An arginine on a strand of the target, a cysteine dioxygenase type I from Desulfococcus, offers this 89-residue minibinder both a backbone to pair with and a long, charged side chain to lean on. All structures and binding effects here come from computer prediction, with none measured at the bench.

Target sequence: MAYSERSLHDRLMVYCRRWSEEIDGLTEEVTRIAYFQTALPRLLLDRPLVRTLLEEIRAGRPYPDTRKAGFFENEILLYLDARGRYSLRVYFHGGGEYTVIHDHNGWGVSGVPSGSLGVVRYRLVESDIQARDDGRGGRPEYARIEMIDHRIHSAGEVTVTRPLASGIHQTGNPGSDPNMMITVYGRPVRRLYIQEYDPATRQIYRRYPPRILKRRLAAEVLNALR

Starting binder: MEEFVKEAIREILKREFGVEVDEDFYLFPSRDLGDVYVFDDEETGLSVLAFPREDGSYLVLVYEVDWDSDDLKLIIVIYPDGRVEVYEV

The predicted pose of the binder on its target:
């Protein structure tokens, strides 16, 4: 039976409990980020642990242990610190696959245990956010962004993401074989969405967790059943 | 969004959550939800999505967002004639 999934990852829990203990005295965001820049590579280079994790995922073992959904279908939540100071997540990318351009609700420290991680960063150079009253049509939110760089990180290296507008980026896989990005995220702001940026149209869209659509549709069906 | 709809939402949010809505509601595009009127309060984690319907009614979903959760707390239906239905989740 698969109801005790955390007990199957005892080595992962050793890392996460140690991280939680060691950041207990680190109250500043910058010092927590610096800590994980040193700590996460040790996990990335732990090949037996990475193999076990991948074997568990391949076996279809569930990992949901929180009520908070992710924003992307390729995400798995592995651990949530009991006091919400960080979470540990993984993301899969196919060969050549990059995410949409988006921001984040918290800081992140990310890397891959094999292959390479591609990161394209953007800065916000202009925006004109405008609400429309009762109407349809017209333009949605406007933003102009510019690429800062496109960096490729080798296995074991890490990169830092800032929250909100300071962290507009794409992550992905410049190689031909699938990769798994492992990320430590800090405590998120209390925002139900992330922003998605379309540079071709200069529009901003909100991206909500996928289950929000299902909840809306369930509410509509319930109303119709009356 | 009509003013009576905004007033109904504000009254319910104050009554149920103690949140004062001083800002207006924004019509905002989303990838998956279409156009939606939104109000967000990051201090309390309140997130309100108001979907206009063809018959002039509004379906309003109220979420409470925290570091480990995004719970749907209320479903509100506001009709053109001013009737309001509130369902606790």
């Amino acid at each position: 039976m698969a109801y005790s999934e955390r007990s199957l990852h005892d080595r992962l829990m050793v890392y996460c409990r140690r991280w939680s203990e060691e950041i207990d005295g680190l109250t500043e965001e910058v010092t927590r980020i610096a800590y994980f820049q040193t700590a996460l590579p040790r996990l990335l280079l732990d090949r037996p642990l990475v193999r076990t994790l991948l074997e568990e995922i391949r076996a279809g073992r569930p990992y949901p242990d929180t009520r908070k959904a992710g924003f992307f279908e390729n995400e798995i939540l592995l651990y949530l610190d009991a006091r919400g100071r960080y979470s540990l997540r993984v993301y899969f990318h196919g060969g050549g696959e990059y995410t949409v351009i988006h921001d984040h609700n918290g800081w992140g420290v990310s890397g891959v245990p094999s292959g390479s991680l591609g990161v394209v960063r953007y800065r916000l150079v202009e925006s004109d956010i405008q609400a429309r009253d009762d109407g349809r049509g017209g333009r949605p939110e406007y933003a102009r962004i510019e690429m800062i760089d496109h960096r490729i990180h080798s296995a074991g290296e890490v990169t830092v993401t800032r929250p909100l507008a300071s962290g507009i980026h794409q992550t992905g896989n410049p190689g031909s074989d699938p990769n798994m990005m492992i990320t430590v995220y800090g405590r998120p702001v209390r925002r139900l969405y992330i922003q998605e940026y379309d540079p071709a149209t200069r529009q901003i869209y909100r991206r909500y967790p996928p289950r929000i659509l299902k909840r809306r549709l369930a509410a509509e069906v319930l109303n119709a059943l009356r | 969004m009509e003013e009576f709809v905004k007033e109904a939402i504000r009254e319910i949010l104050k009554r149920e959550f103690g949140v004062e809505v001083d800002e207006d509601f924004y019509l905002f595009p989303s990838r998956d939800l279409g156009d939606v009127y939104v109000f967000d309060d990051e201090e309390t984690g309140l997130s309100v999505l108001a979907f206009p319907r063809e018959d002039g009614s509004y379906l309003v979903l109220v979420y409470e967002v925290d570091w480990d959760s995004d719970d749907l707390k209320l479903i509100i239906v506001i009709y053109p004639d001013g009737r309001v239905e509130v369902y606790e989740v």

That arginine is R206. Binder strands also lie across the target helix bearing I212, R215 and R216, and reach the loop around R190. Each design below is built on, and compared with, the working design, initially the starting binder.

Introducing P29→F + Y37→H into the binder leaves its predicted affinity about unchanged. The first-strand proline rests on target Y205 and hydrogen bonds backbone to backbone with R206, whereas phenylalanine finds no stable partner. Position 37 has none with either ring. Binder R31 and V38 also lose their contacts with R206, so this region seems to have some slack. Neither edit is kept.

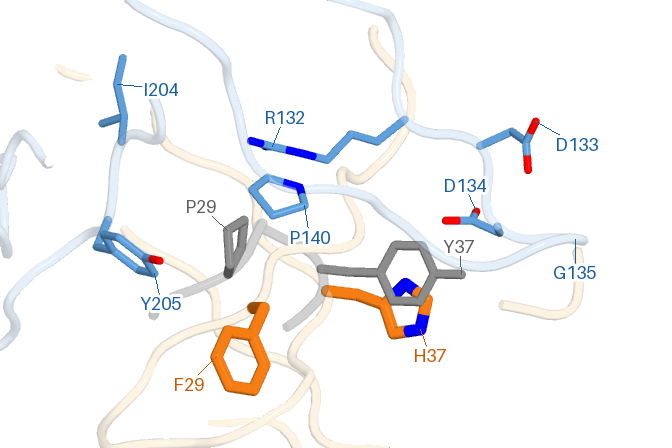
P29→F + Y37→H near target P140, I204 and Y205, with old side chains gray, new ones orange and target residues blue. In every panel, a dashed line is a polar contact in that particular model; the description keeps to bonds found in a majority of the models.

Following D32→E + Y63→F, the target is predicted to be bound better. In a binder loop, D32 only grazes target Y208 and L213, while the longer glutamate forms a salt bridge with R207 and a hydrogen bond to the Y208 backbone. On the fourth strand, F63 keeps the tyrosine's contacts with target L192, I212 and R215, without a hydroxyl to accommodate. Either edit could be responsible, and both enter the working design.

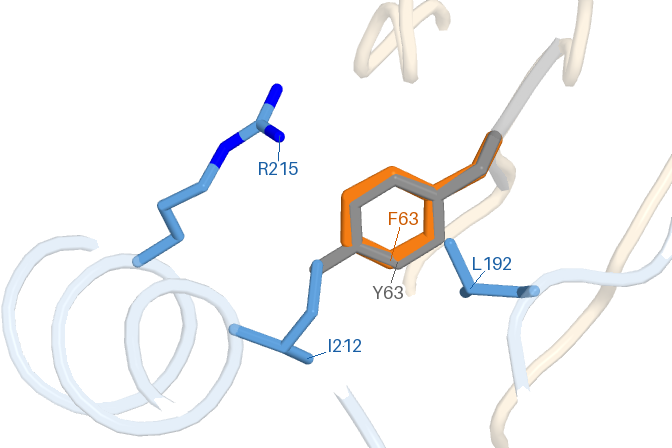
Y63→F beside target L192, I212 and R215.

L49→R + F63→M is a large predicted loss for binding. The complex has no reliable arrangement, so the new contacts cannot be read. Previously, third-strand L49 lay against target Y208, and F63 against L192, I212 and R215. Adding positive charge near an arginine-rich helix while removing a rigid ring plausibly spoils this hydrophobic patch.

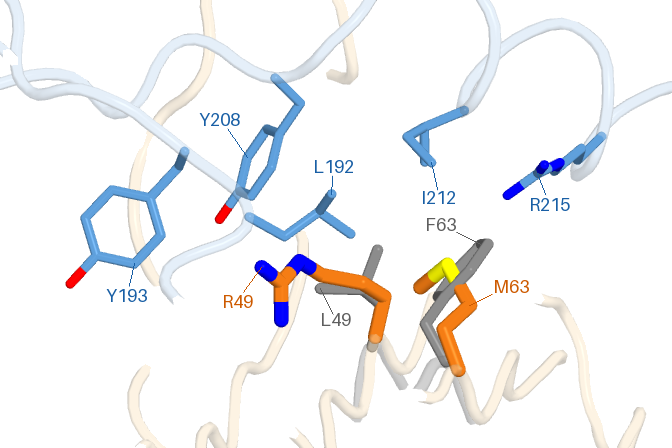
L49→R + F63→M amid target L192, Y208, I212 and R215.

Compared with the working design, P29→L + D71→Q produces looser binding in the model. Leucine only brushes target Y205 and lacks the proline's backbone bond to R206. On the fifth strand, neutral glutamine gives up the salt bridge to target R67, and binder S69 loses R67 too. Since the design with F29 tolerated losing the proline's contacts, I suspect the missing charge, though the edits are not separated.

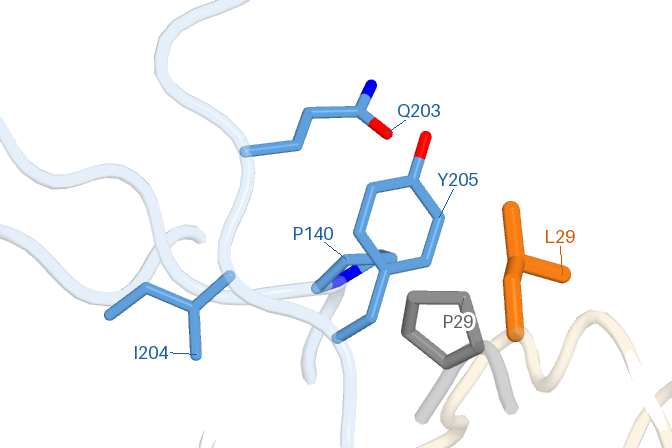
P29→L near target P140, I204 and Y205.

According to the prediction, D68→S makes the binder no better or worse at holding the target. Both side chains sit in a loop and merely skim target R67, K68 and L80. Binder D66 loses its salt bridge to R190 at no evident cost. The working design keeps D68.

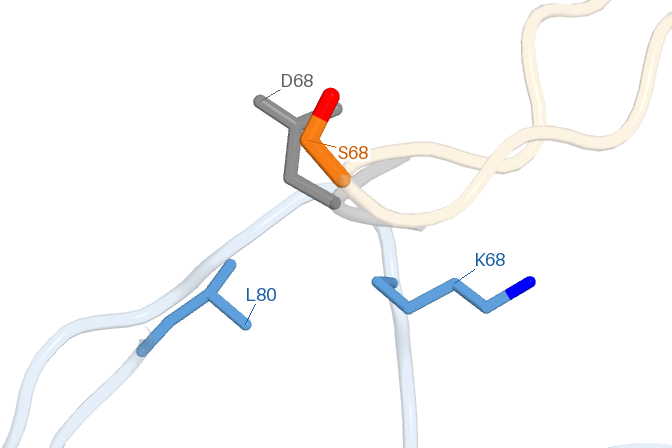
D68→S next to target K68 and L80.

With V38→F, predicted binding goes down. This second-strand position leans on target R206 with either side chain, but with the ring, binder Y26 leaves R139 and E32 comes close to the like-charged target E196. The extra bulk probably shifts the binder out of its best fit.

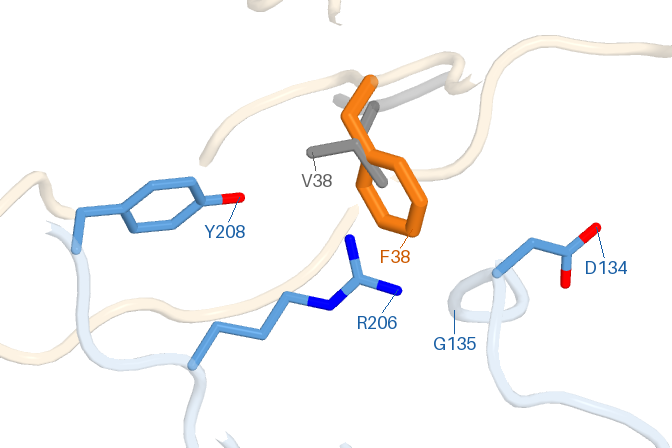
V38→F beside target R206 and Y208.

Introducing V65→W lowers the predicted affinity. Like valine, this fourth-strand tryptophan contacts target R190 and L192 and bonds to R190 through its backbone. Its neighbors rearrange, however: binder W67 trades R83 for Y86, D66 gains a salt bridge to R187, and S69 and D70 slip off R67 and K68. E32 again approaches E196. The indole seems too large to fit without disturbance.

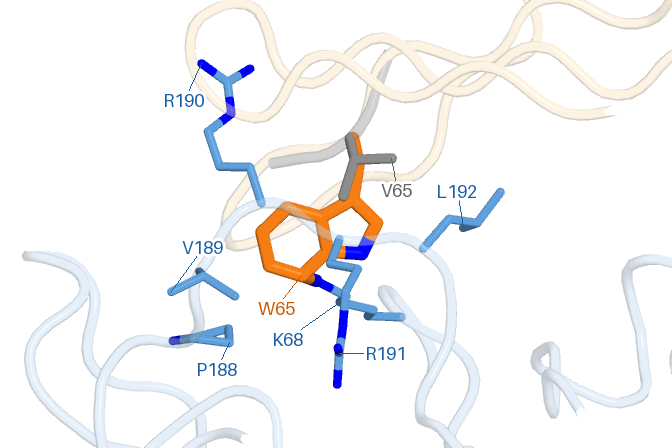
V65→W against target R190, R191 and L192.

After D40→W, the model expects the target to be bound less well. The second-strand aspartate forms a salt bridge with target R206. Tryptophan instead lies against R190, R191 and Y193, hydrogen bonding to the last. Binder V38 also leaves R206, D70 loses its salt bridge to K68, and E32 nears E196. The new surface apparently cannot repay the lost charge pairing.

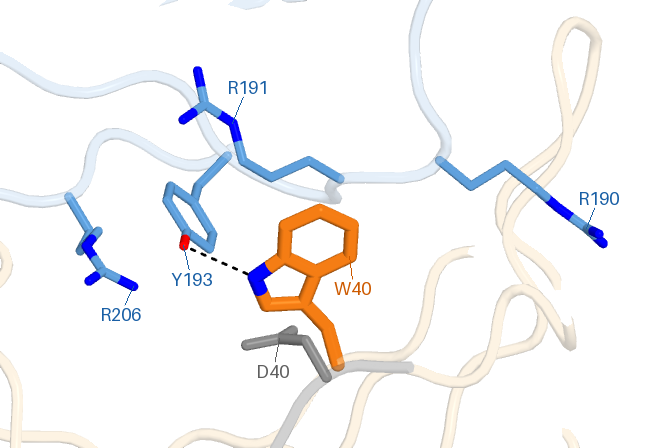
D40→W among target R190, R191, Y193 and R206.

Y26→E + E42→D is predicted to be roughly neutral for binding. On the first strand, the tyrosine's packing against target G138 and R139 gives way to a hydrogen bond from glutamate to the R139 backbone, perhaps an even exchange. Loop position 42 stays at the margin of R190 with either acid. Neither edit is carried forward.

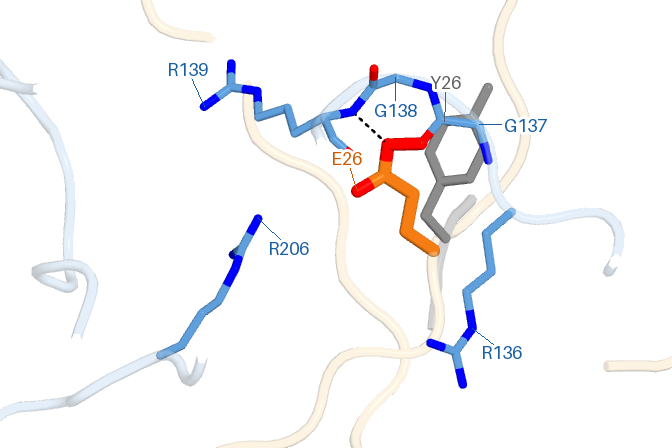
Y26→E alongside the target loop from R136 to R139.

Relative to the working design, F51→E + L59→I produces equivalent computed binding. Third-strand position 51 switches from packing on target R216 to forming a salt bridge with it, and fourth-strand I59 touches A219 as well as E220. Meanwhile binder R53 loses its salt bridge to E220, L33 leaves Y208, and R31 approaches the like-charged R207. Gains and losses may cancel, and the working design stands.

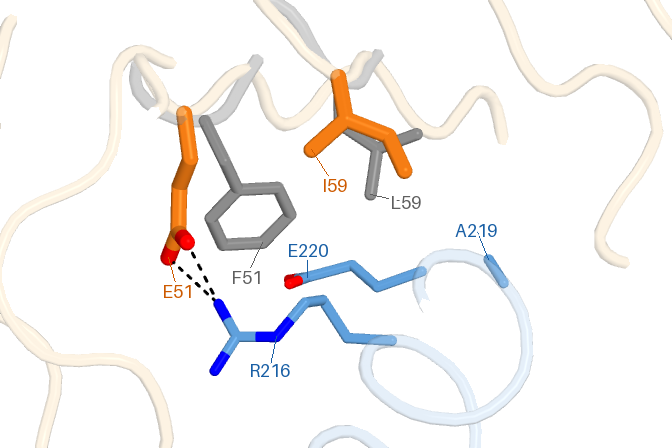
F51→E + L59→I facing target R216, A219 and E220.

By the prediction, I75→V makes the binder better at holding the target. The fifth-strand isoleucine hardly meets target A219, whereas the smaller valine settles against it. Far away, binder L27 gains contact with G138. Removing a methyl group may let the sheet sit more snugly on the helix. V75 joins the working design.

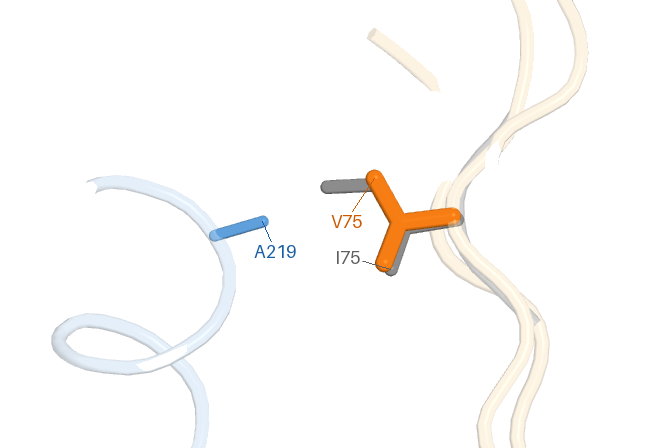
I75→V opposite target A219.

With L49→M, modelled binding drops. Methionine keeps the leucine's contact with target Y208 and adds I212, and binder R31 gains a salt bridge to D198, so the contacts do not explain the decline. Possibly the branched, less flexible leucine fits the space better.

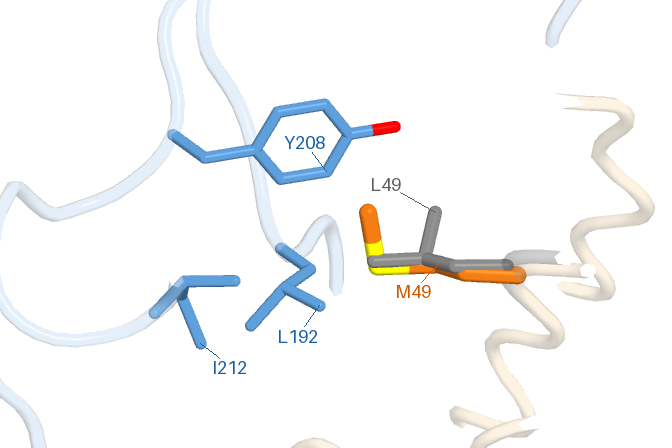
L49→M among target L192, Y208 and I212.

Introducing S30→E + R31→V sharply reduces the predicted affinity. In this binder loop, S30 touches target R206 and Y208, but glutamate retains only Y208. R31 lies along Y205, forms a salt bridge with E196 and pairs its backbone with R206, and valine replaces none of this. The P29 bond to R206 and the E32 salt bridge to R207 go as well. The whole segment appears to lose its hold, though the blame cannot be divided.

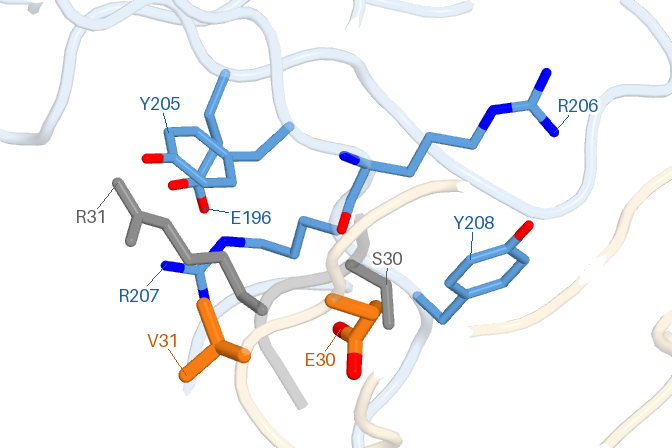
S30→E + R31→V along target E196 and Y205 to Y208.

Following Y26→Q + L49→Y, the target is expected to be bound far worse. Glutamine keeps only a glancing contact with target R139. Y49 touches Y208 and L192 and hydrogen bonds to the L192 backbone, but binder V38 and the R31 backbone let go of R206. Since the design with E26 was tolerated and M49 alone was not, crowding at 49 is the likelier cause.

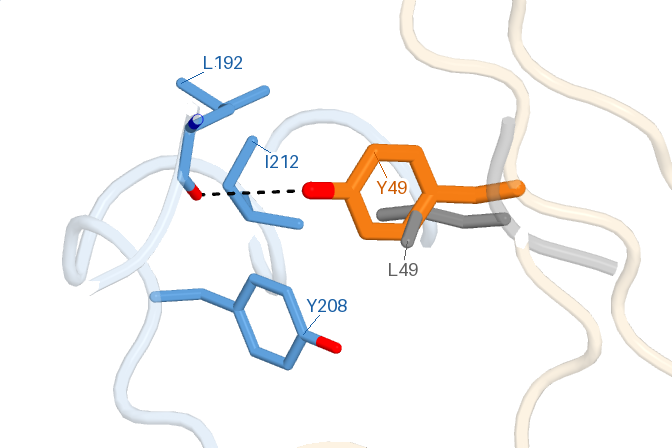
L49→Y beside target L192, Y208 and I212.

V77→A comes out as neutral for predicted binding. Both side chains sit on the fifth strand at the rim of the interface, scarcely reaching target N223. Binder L59 picks up A219 while R53 loses a hydrogen bond to N223. The working design retains valine.

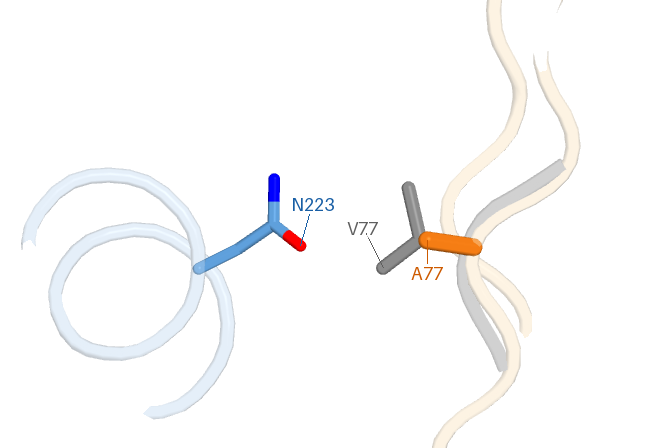
V77→A near target N223.

Set against the working design, R31→Y + L49→Q produces much looser predicted binding. The model cannot place the binder with confidence. Tyrosine removes the charge that paired with target E196, and glutamine puts a polar amide where leucine met Y208. Both positions figure in earlier losses, so either or both could be at fault.

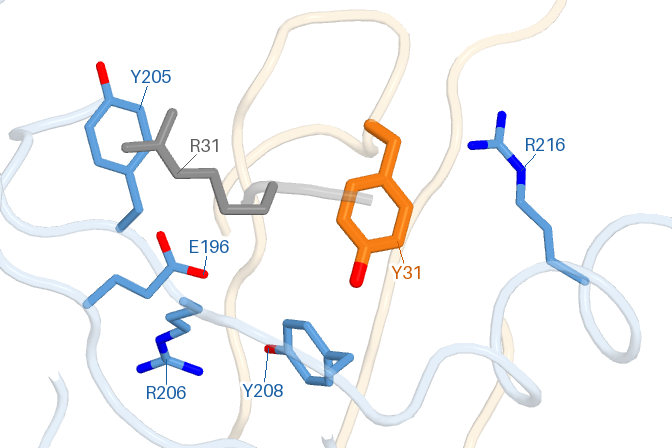
R31→Y, laid onto the earlier design's pose, with target E196, Y205, R206 and Y208.

The best design overall carries D32→E + Y63→F + I75→V. It is predicted to bind far better than the starting binder, with a confidently modelled interface.

Final binder: MEEFVKEAIREILKREFGVEVDEDFYLFPSRELGDVYVFDDEETGLSVLAFPREDGSYLVLVFEVDWDSDDLKLVIVIYPDGRVEVYEV

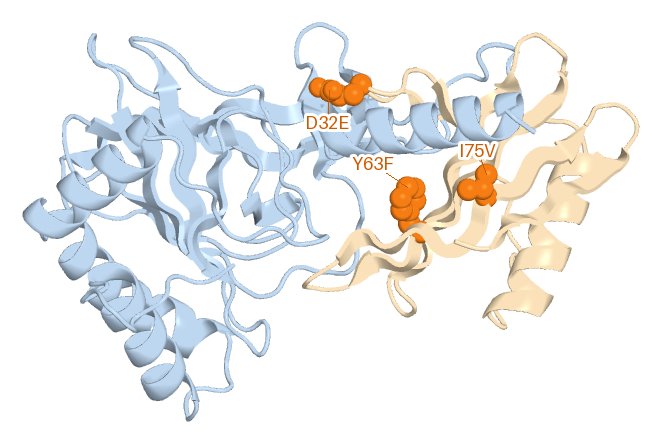
The whole final complex, with the target pale blue, the binder pale orange and side chains that differ from the start as orange spheres.

For this target, the predictions favor a binder that follows the strand around R206 with matched charges: arginine at binder position 31 for target E196, glutamate at 32 for R207, and aspartate at 40 for R206. Aspartate at 71 probably helps by pairing with R67. Against the target helix and neighboring L192 and Y208, they favor well-fitted hydrophobic side chains: leucine at 49, phenylalanine at 63 and valine at 75. The evidence for 31, 32, 63 and 71 comes only from paired edits.

The predictions argue against large rings at binder positions 38, 40 and 65, and every design that replaces L49 or R31 fares worse. Positions 68 and 77 tolerate smaller side chains, and 26, 29, 37, 42, 51 and 59 each accept a change within a paired edit. Extra contacts alone do not improve predicted binding here, especially when they come at the expense of an existing fit or salt bridge.